The binder covers a patch of β-strands and adjoining loops on a DUF3617 family protein from Erythrobacteraceae. This surface mixes hydrophobic side chains and glycines with polar and charged residues.

Target sequence: MQNTVTFRTGLISLLAMAAVGAPYAASQAQDNSLEALNKMTPGSWEIRYRPDGSRQRVCIRDGRDLIQLRHPQGGCSRYIVEDTANRATVHYTCRGHGSGRTQIRLETPQIAQIESQGILDGSPFQFSAEARRLGKC

The binder is a nanobody (VHH) of 119 residues, with this starting sequence: EVQLLESGGGEVQPGGSLRLSCAASGFSVSTSHTSWYRQAPGKQREWVSVIFSEGPGFYAESVKGRFTISRDNAKNTLYLQMSSLRAEDTAVYYCAKLEFVGGKFHLYWGQGTLVTVKP

The predicted pose of the binder on its target:
């Protein structure tokens, strides 16, 4: 009767393990990790945002340069959530500026799909985009 | 009509736990972005947590590791599990639906539920 809250308080341990519990595995990442992002061809890429159709051109050295489109500053900490031959999911934190979670799915070395959501300076963001290589920078 | 009804607020001692609920109607929590905000006396309303329809949850630094956002799609209800509560967590807590239009967001607010952490 007093502070009686639901009996499902076990959600804390489940969510804490699911949401934050992966950093131990991410600490073991090696130089060859994020295989899908390593396969993306360097050059000038067009990011076409859905739903509004706006476009952005970005020069990349590899797919890692597309992880933080809403946090363009460098130096944020990152850890790998998913790393397969054609898909990378990375959670990143830019202390003082927020954080995000970006999934990049590689269709070809010149075409990828990007889903990202998070917090930029206290404001939520969410976007979906297609990245396509245009050529040399 | 979008409606959000918070419950589960109350008085608790430091270190205690509470679970807030937000019953939603007029939209589905399973396909929506939803969040918790709070407003302490004399302060601006501040963001606490968000869960996107795609599934990831995010937390303000001041509550990370202590609060957990979740939802029950079958009950169309958003939750905030609060643990290790501190005096600075005393506030009116608001549930909100986020809607993104042209890259900007708009909020639909609930009425709020008061959480008091007594020293």
């Amino acid at each position: 009767m007093q502070n009686t809250v639901t009996f499902r308080t076990g959600l804390i341990s489940l969510l804490a393990m699911a949401a934050v519990g992966a950093p131990y595995a991410a600490s073991q990442a090696q130089d060859n990790s994020l295989e899908a992002l390593n396969k993306m061809t360097p050059g000038s890429w067009e990011i076409r945002y859905r739903p509004d159709g706006s476009r952005q051109r970005v020069c990349i050295r590899d797919g890692r340069d597309l992880i933080q489109l809403r946090h363009p500053q460098g130096g944020c900490s990152r850890y790998i959530v998913e790393d397969t031959a054609n898909r990378a999911t990375v959670h990143y934190t830019c202390r003082g500026h927020g954080s995000g979670r970006t999934q990049i799915r590689l269709e070809t070395p010149q075409i990828a799909q990007i889903e990202s959501q998070g917090i930029l300076d206290g404001s939520p963001f969410q976007f979906s985009a297609e990245a396509r290589r245009l050529g040399k920078c | 009509e979008v409606q959000l009804l918070e419950s589960g607020g109350g008085e608790v001692q430091p270190g205690g736990s509470l679970r807030l609920s937000c019953a939603a109607s007029g939209f589905s929590v399973s396909t929506s972005h939803t969040s918790w905000y709070r407003q302490a006396p004399g302060k601006q309303r501040e963001w606490v947590s968000v869960i996107f329809s795609e599934g990831p949850g995010f937390y303000a630094e001041s509550v990370k590791g202590r609060f957990t956002i979740s939802r029950d799609n079958a009950k169309n209800t958003l939750y905030l599990q609060m643990s290790s509560l501190r005096a600075e967590d005393t506030a009116v807590y608001y549930c909100a639906k986020l809607e993104f239009v042209g890259g900007k967001f708009h909020l639909y607010w609930g009425q709020g539920t008061l959480v008091t952490v007594k020293p």

Residues are numbered sequentially along each chain, not by an antibody scheme, and all substitutions are in the binder. Every structure and every effect on binding described here comes from computation, not experiment. Each mutant is built on and compared with the parent sequence, meaning the best design so far.

## Mutant 1

Problem: In CDR2, binder Phe52 rests on target Gln117, Gly118, Phe125 and Gln126. Tell me if p.Phe52Leu is predicted to compromise binding.

Solution: Yes, predicted binding is severely compromised, and Phe52 stays. The mutant cannot be placed reliably on the target. Leucine probably cannot replace a flat ring lying across the strands.

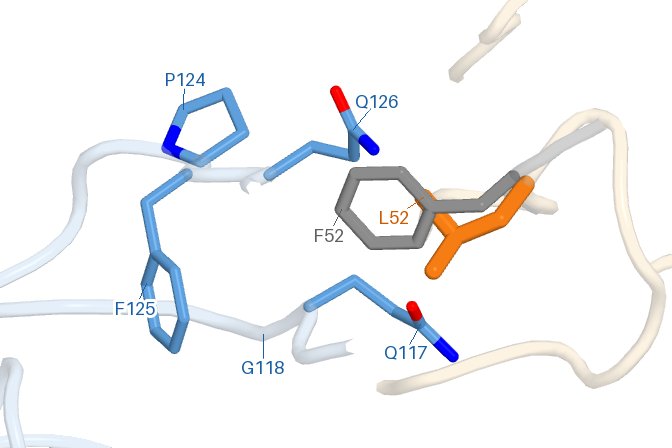
The p.Phe52Leu mutant is overlaid on the parent's pose, with the old side chain gray, the new one orange, and target Gln117, Gly118, Phe125 and Gln126 blue. Throughout, dashed lines are the polar contacts of just the one model drawn; the discussion ignores those that don't recur across predictions.

## Mutant 2

Problem: In CDR3, binder Gly103 makes no lasting contact with the target. Does p.Gly103Leu reduce predicted binding?

Solution: No, it increases predicted binding and joins the parent sequence. Leu103 lies against target Tyr49 and Phe127, probably burying aromatic surface that glycine leaves uncovered.

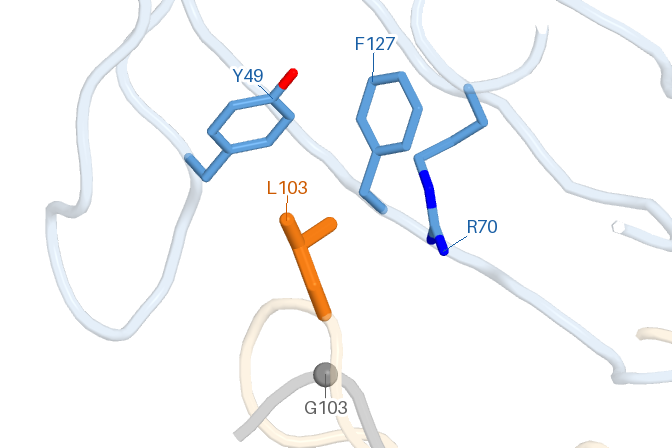
The p.Gly103Leu site is shown with target Tyr49, Arg70 and Phe127.

## Mutant 3

Problem: Binder Phe58, in CDR2, covers target His91, Ser99, Gly100, Gln117, Gly118 and Ile119. Binder Phe100, in CDR3, covers target Pro124, Phe125 and Gln126. True or false: p.Phe58Leu/p.Phe100Leu strengthens modelled binding.

Solution: False; modelled binding gets weaker, and both phenylalanines stay. Leu58 reaches only target Gly118 and Ile119, and Leu100 only Gln126. Binder Phe52 also loses target Phe125 and Gln126. A new hydrogen bond from the binder's Glu54 backbone to target Gln117, and packing of binder Phe105 on target Phe125, do not compensate. Reduced coverage is the likely cause, though the two substitutions cannot be judged separately.

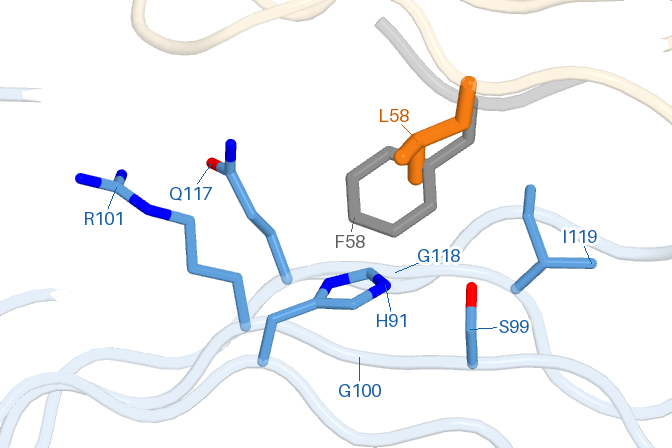
The p.Phe58Leu site is shown among target His91, Ser99 to Arg101, and Gln117 to Ile119.

## Mutant 4

Problem: In CDR2, binder Val50 grazes target Ile119, while Phe52 sits on target Gln117, Gly118, Phe125 and Gln126. Comment on whether p.Val50Leu/p.Phe52Leu favours or disfavours computed binding.

Solution: It strongly disfavours computed binding and is dropped. No dependable binding geometry emerges. Since p.Phe52Leu does the same alone, losing the ring may suffice; the effect of Leu50 is unknown.

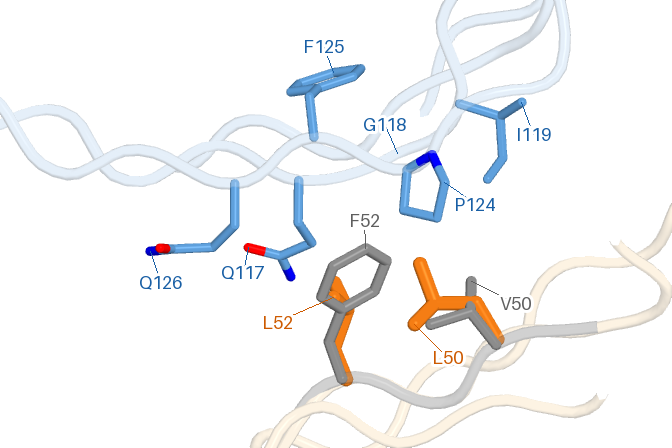
The p.Val50Leu/p.Phe52Leu mutant is overlaid on the parent's pose beside target Gln117 to Ile119 and Pro124 to Gln126.

## Mutant 5

Problem: In CDR3, binder Phe105 leans on target Pro124. Where does p.Phe105Leu stand relative to the parent sequence in predicted binding?

Solution: It is predicted to be far ahead, and is carried forward. Leu105 only brushes target Ser123 and Pro124, but binder framework residue Trp47 now meets Pro124. The smaller side chain may let the binder settle more closely around this proline.

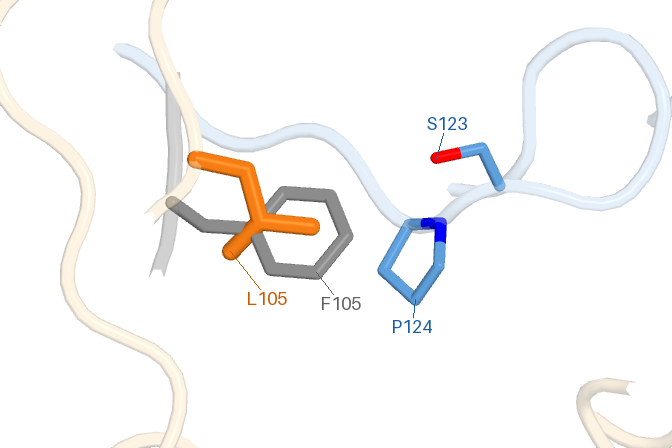
The p.Phe105Leu site is shown with target Ser123 and Pro124.

## Mutant 6

Problem: In CDR2, binder Pro56 contacts target Arg101 and Gln117. Is p.Pro56Gly expected to bind worse than the parent sequence?

Solution: No, it is expected to be about equivalent, and the parent is retained. Gly56 has no persistent target contact, and binder Phe58 loses target Ser99. These contacts seem to matter little, or added flexibility offsets their loss.

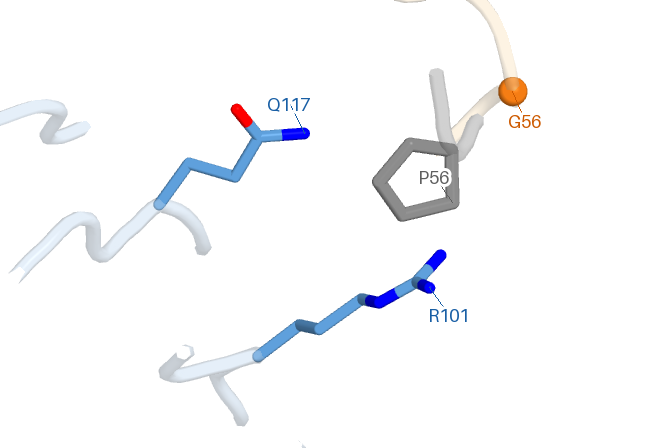
The p.Pro56Gly site is shown with target Arg101 and Gln117.

## Mutant 7

Problem: In CDR3, binder Gly102 lightly touches target Arg50, Pro51, Asp52, Gln126 and Phe127. Tell me if p.Gly102Ile compromises modelled binding.

Solution: Yes, modelled binding is compromised, so glycine stays. Ile102 presses against target Asp52 alone. A branched hydrocarbon is a poor partner for a carboxylate, and its bulk may hold CDR3 away from the target loop.

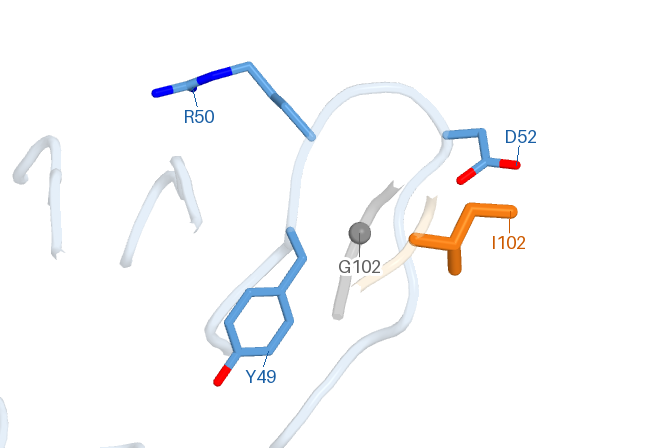
The p.Gly102Ile site is shown with target Tyr49, Arg50 and Asp52.

## Mutant 8

Problem: In CDR2, binder Glu54 just reaches target Gln117. Does p.Glu54Asn reduce computed binding?

Solution: No, computed binding holds about steady, and the parent sequence stands. Asn54 forms a hydrogen bond with target Gln117. Such a bond may bring little net gain when both partners could otherwise bond to water.

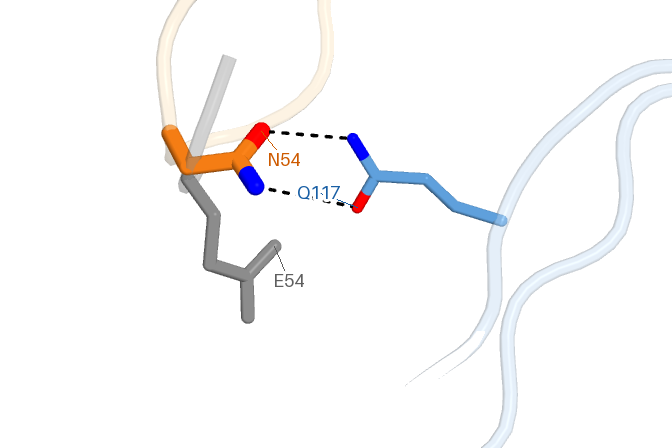
The p.Glu54Asn site is shown with target Gln117.

## Mutant 9

Problem: In CDR2, binder Gly57 has no stable contact with the target. True or false: p.Gly57Thr strengthens predicted binding.

Solution: True, predicted binding improves, and Thr57 enters the parent sequence. It makes no stable target contact either, but binder Glu54 gains a hydrogen bond to target Gln117. Threonine restricts the backbone more than glycine does, so it may help by steadying CDR2.

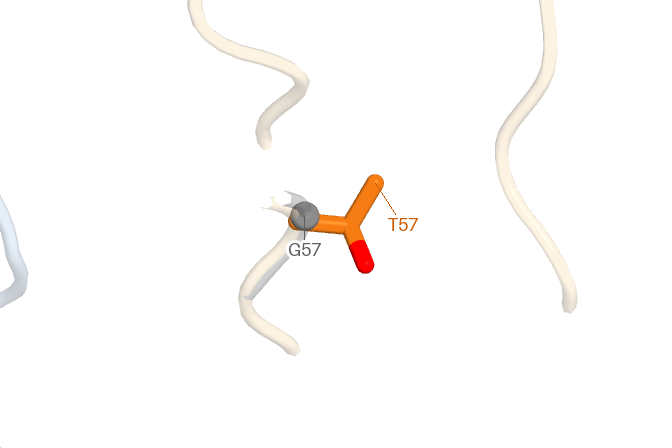
The p.Gly57Thr site is shown with no target residue near enough to draw.

## Mutant 10

Problem: Binder Glu54 now hydrogen-bonds to target Gln117, and binder Pro56 skims target Arg101 and Gln117. Comment on whether p.Glu54Asp/p.Pro56Gly favours or disfavours modelled binding.

Solution: It favours modelled binding, and both substitutions are kept. Asp54 preserves the bond to target Gln117, Gly56 grazes that same residue, and binder His33 in CDR1 now meets target Gln126. A shorter acid and a more flexible turn may fit well together. Gly56 alone is neutral in an earlier parent and Asp54 is never tried alone, so the credit belongs to the pair.

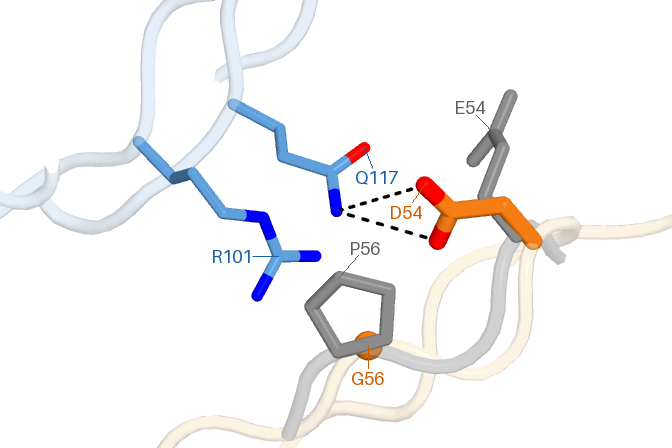
The p.Glu54Asp/p.Pro56Gly sites are shown with target Arg101 and Gln117.

## Mutant 11

Problem: In CDR3, binder Leu98 sits against target Pro124. Where does p.Leu98Trp stand relative to the parent sequence in computed binding?

Solution: It is computed to be far behind, so Leu98 stays. Trp98 reaches target Ile119 and Pro124, and binder Leu105 closes on Pro124. However, binder Trp47, Phe52 and Leu103 lose target Pro124, Phe125 and Tyr49, respectively. The large indole probably acts as a wedge, disturbing packing across the interface.

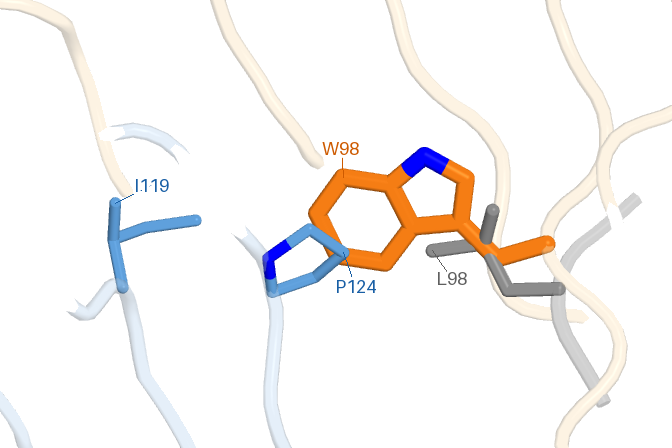
The p.Leu98Trp site is shown with target Ile119 and Pro124.

## Mutant 12

Problem: In CDR3, binder Leu107 makes no consistent target contact. Is p.Leu107His predicted to bind worse than the parent sequence?

Solution: No, it is predicted to be roughly equivalent, and it is not adopted. His107 also stays off the target, which probably explains why the added polarity matters so little.

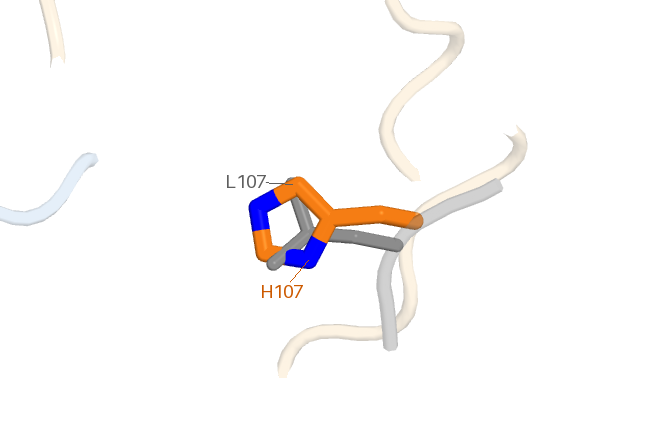
The p.Leu107His site is shown with no target residue in drawing range.

## Mutant 13

Problem: With its CDR2 neighbours changed, binder Phe52 still covers target Gln117, Gly118, Phe125 and Gln126. Tell me if p.Phe52Leu compromises predicted binding in this setting.

Solution: Yes, predicted binding again suffers greatly, and the parent is retained. The mutant has no trustworthy placement on the target. The gains elsewhere apparently do not lessen the need for this ring.

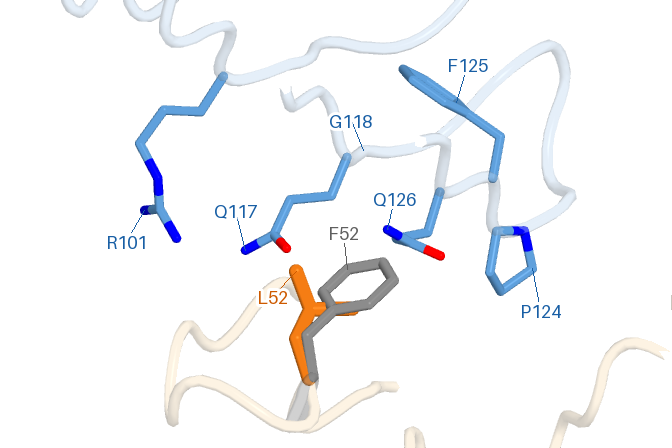
The p.Phe52Leu mutant is overlaid on the parent's pose beside target Arg101, Gln117, Gly118 and Pro124 to Gln126.

## Mutant 14

Problem: In CDR1, binder Thr34 has no sustained contact with the target. Does p.Thr34Leu reduce modelled binding?

Solution: No, modelled binding holds about level, and Thr34 stays. Leu34 does not engage the target either, so its extra hydrophobic surface presumably has nothing to cover there.

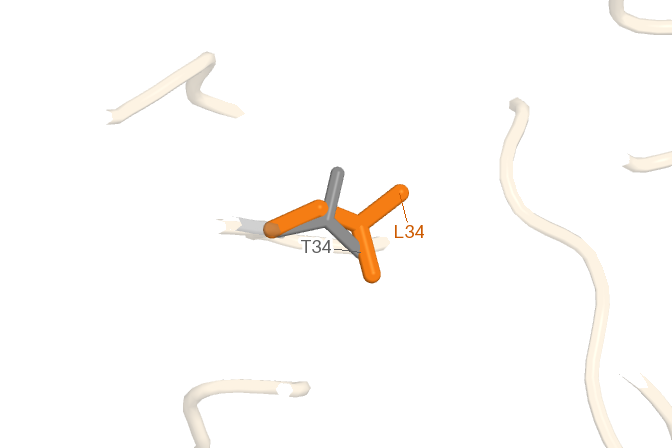
The p.Thr34Leu site is shown with no target residue close enough to include.

## Mutant 15

Problem: In CDR3, binder Val101 brushes target Pro51 and Asp52. True or false: p.Val101Thr strengthens computed binding.

Solution: False; computed binding is essentially unchanged, and Val101 stays. Thr101 sits more firmly against the same target residues. Its shape resembles valine's, and closer contact at this edge seems to be worth little.

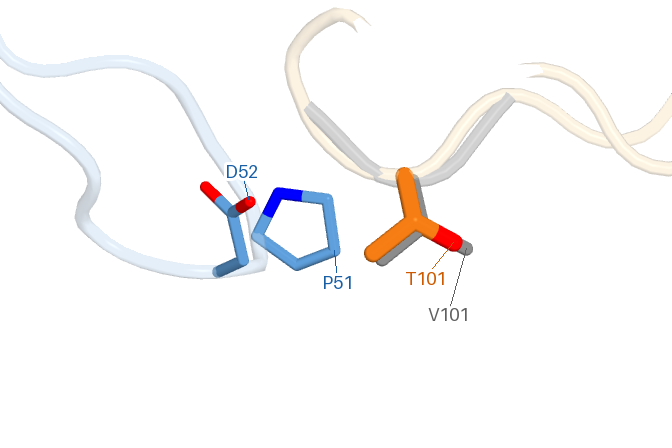
The p.Val101Thr site is shown with target Pro51 and Asp52.

## What the predictions favour

The best design carries p.Glu54Asp/p.Pro56Gly/p.Gly57Thr/p.Gly103Leu/p.Phe105Leu. It is predicted to bind far better than the start, and its interface is modelled with confidence.

Its sequence is: EVQLLESGGGEVQPGGSLRLSCAASGFSVSTSHTSWYRQAPGKQREWVSVIFSDGGTFYAESVKGRFTISRDNAKNTLYLQMSSLRAEDTAVYYCAKLEFVGLKLHLYWGQGTLVTVKP

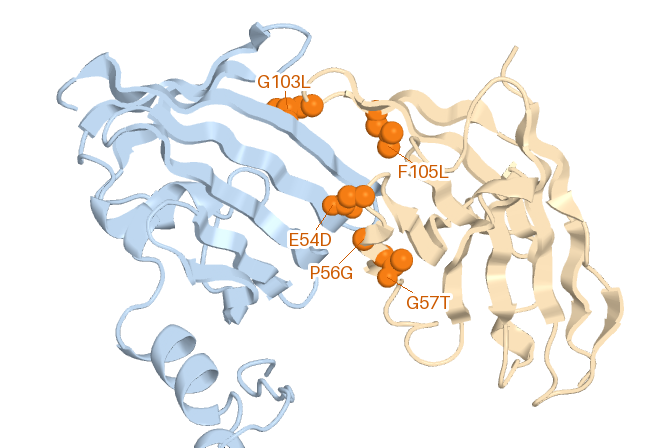
The final complex shows the target in pale blue and the binder in pale orange, with side chains that differ from the start as orange spheres.

The predictions favour aromatic rings spread over the target's strands. Binder Phe52, spanning target Gln117, Gly118, Phe125 and Gln126, is the clearest requirement. Binder Phe58, around target Gly118, and binder Phe100, along target Pro124 to Gln126, are preferred as a pair over leucines.

Around these rings, medium-sized hydrophobic side chains do well. Binder Leu103 covers target Tyr49 and Phe127, while binder Leu98 and Leu105 appear to leave room for framework Trp47 on target Ile119, Gly122 and Pro124.

In the binder's loops, the predictions favour Gly102, whose backbone hydrogen-bonds to that of target Arg50 in the best design. They also favour Thr57 and the pairing of Gly56 with Asp54, which bonds to target Gln117. Binder positions 34, 101 and 107 tolerate the substitutions tried without benefit.

For predicted binding, the changes to avoid are losing the ring at binder position 52, shrinking 58 and 100 together, and adding bulk at 98, 102 or 105.